Substitutions in a nanobody directed at a KEOPS Pcc1-like subunit

A largely helical surface that mixes small nonpolar side chains with charged ones poses a chemical problem: a binder must cover the former without burying the latter unpaired. Such a site was the target here, on the Pcc1-like subunit of the KEOPS complex from Methanomassiliicoccales. Nothing was tested at the bench, and all structures and changes in binding are computed predictions.

Target: MMSLELEVTYPDAASARAVMDALGPDNKGYVASEQRDSTIVFRMEAESAGTMRNTADDLLACLKVAEESVGLATERD

Starting nanobody: QVQLVESGGGLVQPGGSLRLSCAASGFTIGDYYMYWVRQAPGKGPEWLSHMSKDNYHIKYTDSVKGRFTISRDNAKNTLYLQMNSLKPDDTAVYYCVAADIDYDEGSYWGQGTQVTVSS

This is the structural model for those sequences.
């Protein structure tokens, strides 16, 4: 059993909330998420490094799309 | 040239069905995480569903689970969203998105297709 915690901090709480909403519903079984003011904390558990890598990759792709949808991508819209 | 073109939107009565299509050109959809995202008037964008690139790992948001089905046809390089039991709350612009985890590169977005569910 291994675990990973990823913290992502946005310019303000409203931005973090917009990203949380764009990500959609509660992630059951693989990834738990929680907003703390301007930060979103993601937690995931996996039984192997391969499963952890796949779960993290899926989350990062979802996060990338969520940020782009709310205009918080690393490049300008 | 990379392009995603959505089609199949329109006006439908509550309880009706629509099938959205997203035709991709300039890349192979099988190599990307493919998404459906919608934005309703006055609301922020909402992730609905996606398919992973490595496995047919498919996820849905709770509000559409059991009503919407994401699928793809690799031979036509096209992503689909079958929408059944439509509700007025489903009224939105629906976007197709193709993403890779390479953060040096933005995702590809379609222009969106309007779905309106009204009597």
């Amino acid at each position: 059993m291994m675990s990973l915690e990823l913290e992502v901090t946005y310019p303000d709480a409203a931005s973090a909330r917009a990203v949380m909403d764009a990500l959609g519903p509660d992630n059951k079984g693989y990834v738990a998420s929680e907003q703390r003011d301007s930060t979103i904390v993601f937690r995931m558990e996996a039984e192997s490094a391969g499963t952890m890598r796949n779960t993290a990759d899926d989350l990062l792709a979802c996060l990338k799309v969520a940020e782009e949808s709310v205009g918080l991508a690393t490049e300008r819209d | 040239q990379v392009q995603l073109v959505e089609s199949g939107g329109g006006l439908v009565q509550p309880g009706g069905s629509l099938r959205l299509s997203c035709a991709a050109s300039g890349f192979t959809i099988g190599d990307y995480y493919m998404y459906w995202v919608r934005q309703a008037p006055g609301k922020g964008p909402e992730w609905l569903s996606h398919m992973s690139k490595d496995n047919y790992h498919i996820k849905y948001t709770d509000s559409v689970k059991g009503r919407f089905t994401i699928s793809r046809d690799n031979a036509k390089n096209t992503l689909y969203l079958q929408m059944n039991s439509l509700k007025p709350d489903d009224t939105a612009v629906y976007y197709c998105v193709a993403a890779d985890i390479d953060y040096d590169e933005g995702s590809y977005w379609g222009q969106g297709t309007q779905v309106t569910v009204s009597s």

Numbering is sequential along each chain and follows no antibody scheme. On one target helix, A61, C62 and V65 lay among D57, D58, K64 and E68, with a loop carrying D26 and N27 nearby. Substitutions always refer to the nanobody, and each variant was compared with its parent, the best design up to that point.

(1) Y103->I and S107->G altered CDR3, where Y103 had grazed the target's K64 and S107 had hydrogen-bonded to E68 through backbone and side chain. The result was a predicted loss. The variant could not be placed reliably on the target, so its contacts and the cause remained unknown.

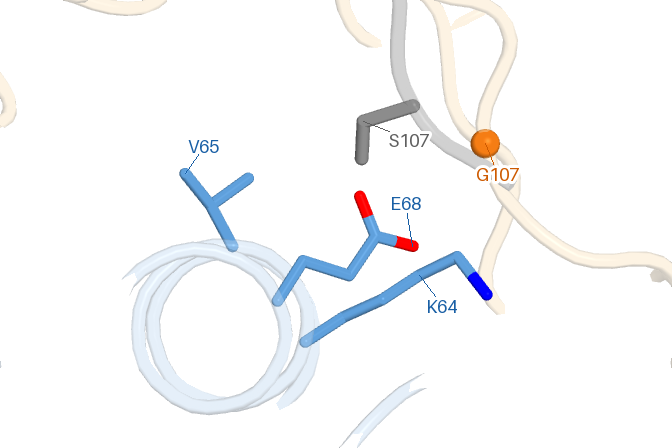
S107->G beside target K64, V65 and E68, with the old side chain in gray, the new in orange and target residues in blue. In every panel, a dashed line is a polar contact in that particular model; the text goes by what most predictions agree on, which may be fewer bonds.

(2) H57->Q in CDR2 accompanied D100->Y, I101->H and Y103->L in CDR3. H57 had no lasting contact, the D100 backbone bonded to target K64, I101 rested against D57 and A61, and Y103 brushed K64. This variant was expected to be a weaker binder. No dependable pose emerged, though so much change within CDR3 may have disturbed the loop's shape.

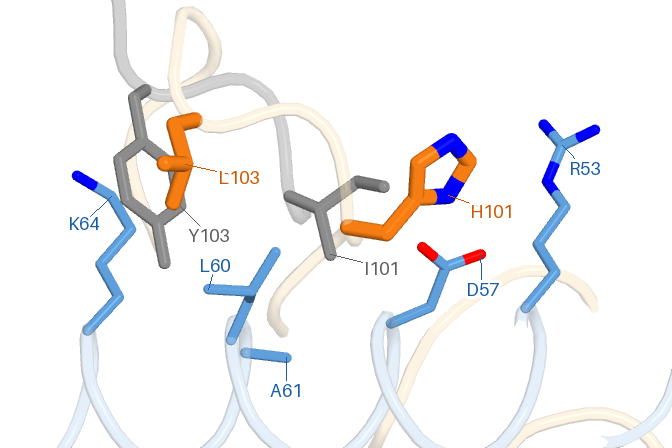
I101->H and Y103->L with target R53, D57, L60, A61 and K64.

(3) Y33->F and Y35->F in CDR1 were combined with D100->N and S107->A in CDR3. Y33 had lain against target D58 and A61, while Y35 covered A61, C62 and V65 and hydrogen-bonded to the helix backbone. D100 and S107 had bonded to K64 and E68, respectively. A large predicted gain followed, and this variant became the parent. F33 extended to D57, and F35 kept its nonpolar contacts without the backbone bonds. N100 added a side-chain bond to K64, and A107 leaned on K64 while retaining the backbone bond to E68. The nanobody's H50 and K59 also gained bonds to target N27. Removing hydroxyls may have lowered the cost of shedding water over a nonpolar patch, but no substitution could be credited individually.

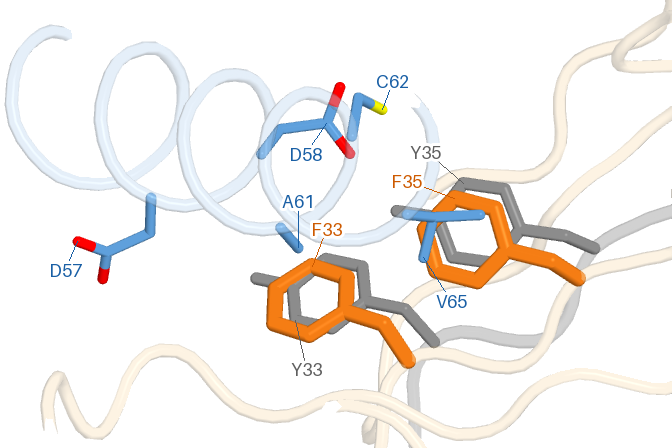
Y35->F and Y33->F with target D57, D58, A61, C62 and V65.

(4) F33->L, K59->Q, V97->I and A99->V spanned all three CDRs. F33 had covered target D57, D58 and A61, and K59 had formed a salt bridge with D58 and a bond to the N27 backbone. V97 touched V65, and A99 skimmed the helix. The predicted loss was large. L33 no longer reached D57, Q59 bonded to Y30 instead of its former partners, and I97 and V99 met V65 and A61, respectively. Other contacts with the D26–N27 loop disappeared. Leaving D58 without its countercharge was one plausible cause.

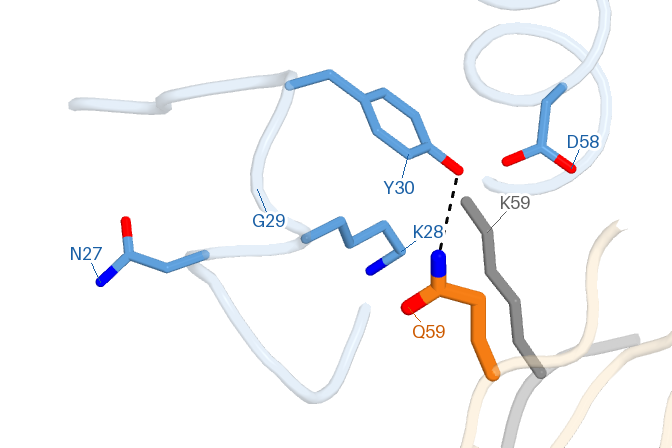
K59->Q with target N27, K28, G29, Y30 and D58.

(5) In CDR3, V97->P replaced a residue touching target V65, and E105->K replaced one whose backbone bonded to K64. Predicted binding was essentially unchanged, and the parent was kept. Both contacts survived, although H50 lost its bond to target N27. A bond made through the backbone can plausibly withstand even a charge reversal.

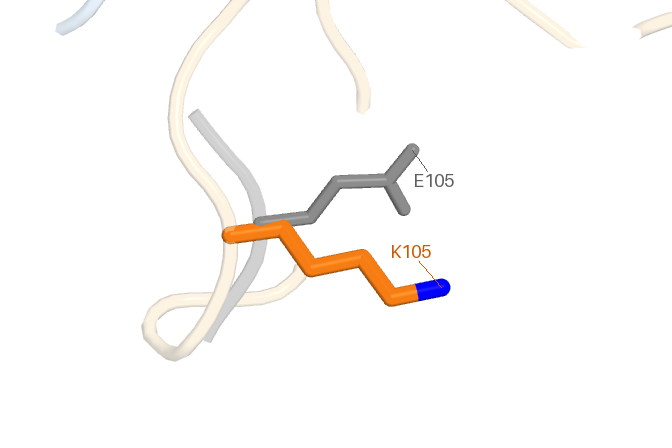
E105->K, with no target residue near enough to be drawn.

(6) N55->G, at a CDR2 position with no persistent target contact, was paired with E105->K at the backbone link to K64. The pair gave a predicted loss. G55 stayed clear of the target and K105 kept the link, so the contacts offered no explanation.

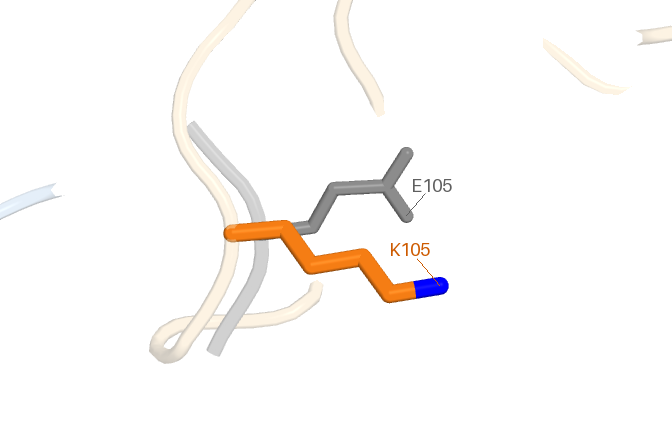
The E105->K substitution, with no target residue within drawing range.

(7) F35->Y was combined with N100->G, E105->K and G106->S. F35 had covered target A61, C62 and V65, N100 and E105 had bonded to K64, and G106 had lightly touched K64 and E68. The variant was expected to be a much weaker binder. Y35 regained its bonds to the helix backbone but fitted less closely against A61, and G100 kept only the backbone bond to K64. Contacts at 105 and 106 were unchanged, while the nanobody's W47 shifted from the D26–N27 loop toward C62. The restored hydroxyl and the missing amide were both possible causes.

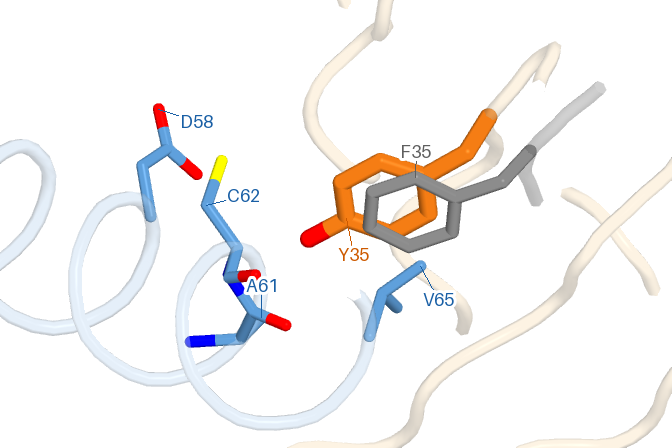
F35->Y with target D58, A61, C62 and V65.

(8) F33->T and F35->I replaced the rings lying along the target helix from D57 to V65. With them came G106->Q and A107->S, at positions bordering K64 and E68. A large loss was predicted. T33 reached only A61 and I35 only V65, while Q106 grazed E68 and S107 recovered a side-chain bond to it. CDR2 made new contacts with target T51, T55 and D58, but these apparently could not compensate for thinner coverage of the helix.

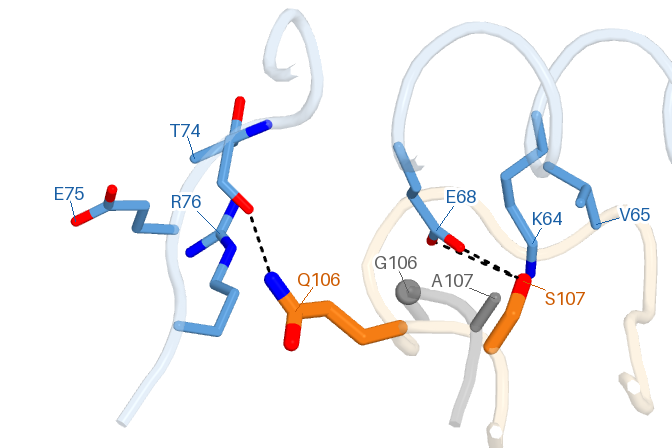
A107->S and G106->Q with target K64, V65, E68, T74, E75 and R76.

(9) N100->T, I101->R, G106->F and A107->H all fell in CDR3. N100 had bonded to target K64, I101 had touched D57, and G106 and A107 had sat beside K64 and E68. The outcome was a large predicted loss. No reliable complex was obtained; the bulkier side chains may have crowded a loop that ran close to the helix.

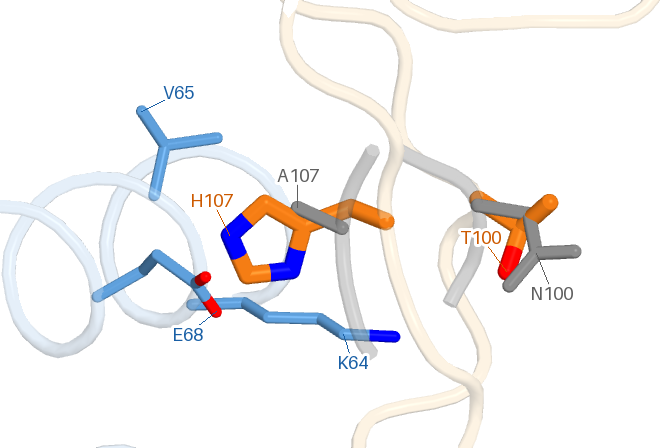
A107->H and N100->T with target K64, V65 and E68.

(10) F33->Y and F35->Y added hydroxyls to the rings over the target helix, alongside I101->V next to D57 and G106->H near K64 and E68. This variant was expected to bind far more weakly. Y33 lost D57, and Y35 again traded close contact with A61 for backbone bonds. V101 still touched D57 and H106 bonded to E68, but contacts with N27 were lost. The extra hydrogen bonds seemingly did not repay a poorer fit of the rings.

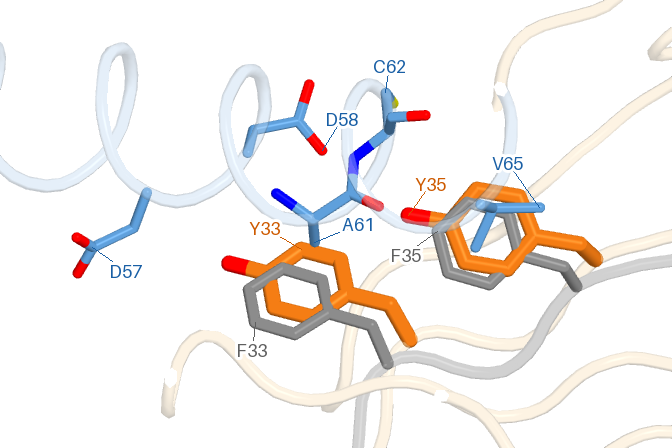
F35->Y and F33->Y with target D57, D58, A61, C62 and V65.

(11) H50->Y and K59->Y in CDR2 joined A99->M and A107->H in CDR3. H50 and K59 had both engaged target D58 and N27, with H50 also touching C62. A99 had skimmed the helix, and A107 had met K64 and E68. The substitutions produced a large predicted loss. The pose was too uncertain to interpret, although replacing both partners of D58 and enlarging both alanines were plausible liabilities.

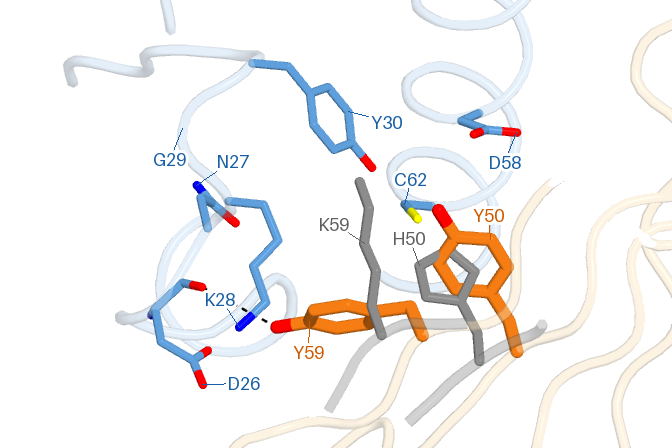
H50->Y and K59->Y with target D26, N27, K28, G29, Y30, D58 and C62.

(12) H50->N and K59->Y changed the same partners of target D58, together with F33->Y over D57, D58 and A61, and G106->T near K64 and E68. A much weaker binder was expected. Y33 kept the ring's contacts and T106 met E68. However, N50 only brushed D58 and C62, Y59 lay against N27 and K28, and contacts with D26 were lost. D58 thus lacked both its hydrogen bond and its salt bridge, probably a costly state for a covered carboxylate.

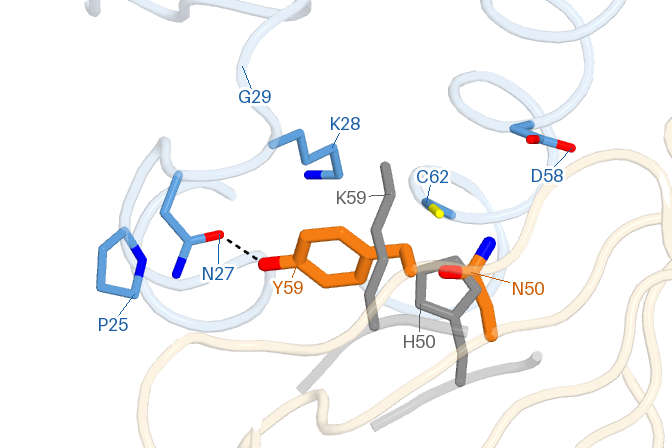
K59->Y and H50->N with target P25, N27, K28, G29, D58 and C62.

(13) K53->P altered a CDR2 residue without stable target contact, and G106->S one that grazed K64 and E68. The prediction showed no appreciable change, and the parent stayed. Neither new residue added a contact. H50 and K59 lost their bonds to target N27, suggesting that those bonds contributed little.

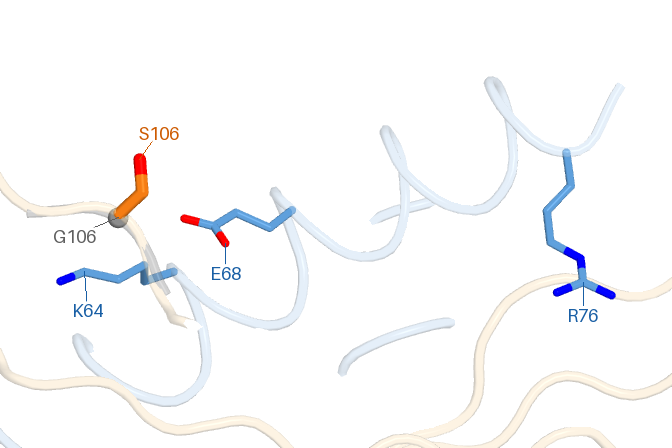
G106->S with target K64, E68 and R76.

(14) T28->S in CDR1 was combined with K53->P, V97->P and G106->S. T28 and K53 had made no lasting contact, V97 had touched target V65, and G106 had brushed K64 and E68. This combination yielded a predicted gain and became the parent. Contacts at these positions stayed the same and H50 lost its bond to N27, so the interface did not explain the gain. The prolines may have stiffened the loops, although each had appeared in a neutral variant.

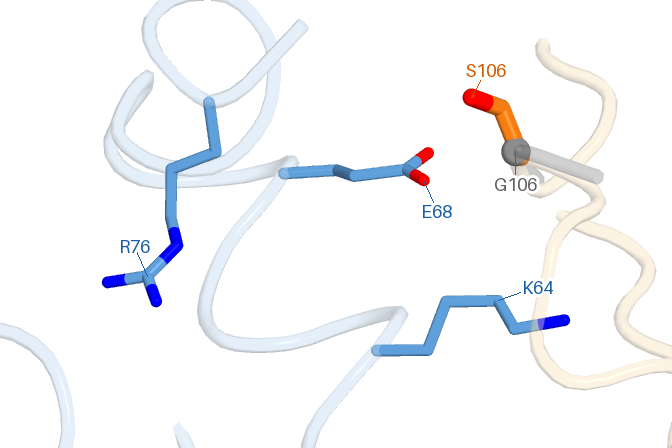
The G106->S substitution near target K64, E68 and R76.

(15) F33->Y and F35->Y, over the target helix, were tried in the new parent with I101->T beside D57 and S106->G near K64 and E68. The variant was expected to be a weaker binder. T101 and G106 preserved the existing contacts, but Y33 lost D57 and Y35 exchanged its close fit on A61 for backbone bonds. This recurring pattern suggested that the helix suited rings without hydroxyls.

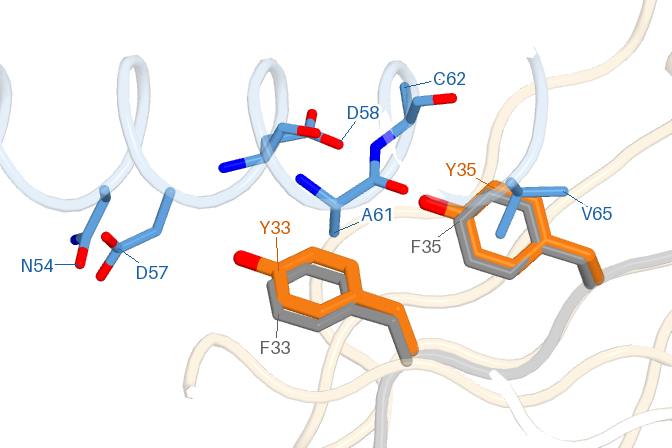
F35->Y and F33->Y with target N54, D57, D58, A61, C62 and V65.

(16) F33->H and F35->L changed the same rings, while E105->Y and S106->Y replaced residues that had bonded to target K64 and grazed K64 and E68, respectively. There was a large predicted loss. H33 kept its contacts, but L35 lost A61. Y105 retained its bond and reached R76, and Y106 spread over E68, A73, R76 and D77. Meanwhile, H50 lost its bond to D58, which S52 took up, and N100 lost its backbone bond to K64. New contacts at the edge apparently did not offset a disturbed center.

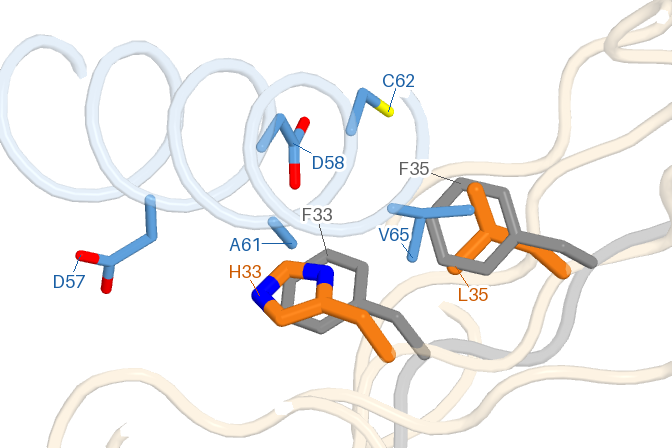
F33->H and F35->L with target D57, D58, A61, C62 and V65.

(17) N55->G and H57->T replaced CDR2 residues that had no sustained contact with the target. The variant was expected to be a stronger binder and became the parent. G55 remained out of contact and T57 only brushed target D58, too little to explain the gain. An effect on loop shape was possible, but N55->G had also been part of the predicted loss in variant 6, so its role was unresolved.

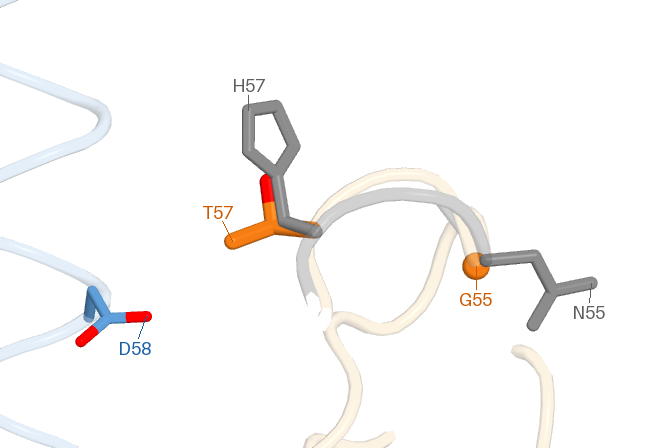
H57->T and N55->G with target D58.

Variant 17 was the best design overall, with a confidently modelled interface and a large predicted gain over the start. It carried T28->S, Y33->F, Y35->F, K53->P, N55->G, H57->T, V97->P, D100->N, G106->S and S107->A.

Final nanobody: QVQLVESGGGLVQPGGSLRLSCAASGFSIGDYFMFWVRQAPGKGPEWLSHMSPDGYTIKYTDSVKGRFTISRDNAKNTLYLQMNSLKPDDTAVYYCPAANIDYDESAYWGQGTQVTVSS

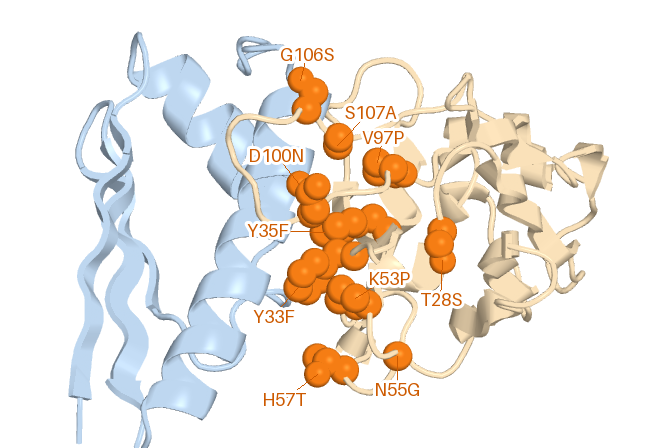
The final complex, with the target in pale blue, the nanobody in pale orange and side chains that differ from the start as orange spheres.

Although substitutions were never tested singly, the predictions favored a nonpolar center with polar partners around it. Phenylalanines at nanobody positions 33 and 35 covered the target helix from D57 to V65, and H50 and K59 supplied D58 with a hydrogen bond and a salt bridge. CDR3 held K64 through the N100 amide and backbone bonds, and E68 through the backbone of a small residue at 107. In the framework, W109 covered V65, E68 and S69, P45 met S69 and V70, and W47 bonded to the A22 backbone and lay against the D26–N27 loop; these residues were never varied. Valine or proline suited position 97, and glycine or serine position 106. The predictions disfavored variants with tyrosine or smaller side chains at 33 and 35, with the partners of D58 replaced, or with bulky residues at 106 and 107, even when they added hydrogen bonds.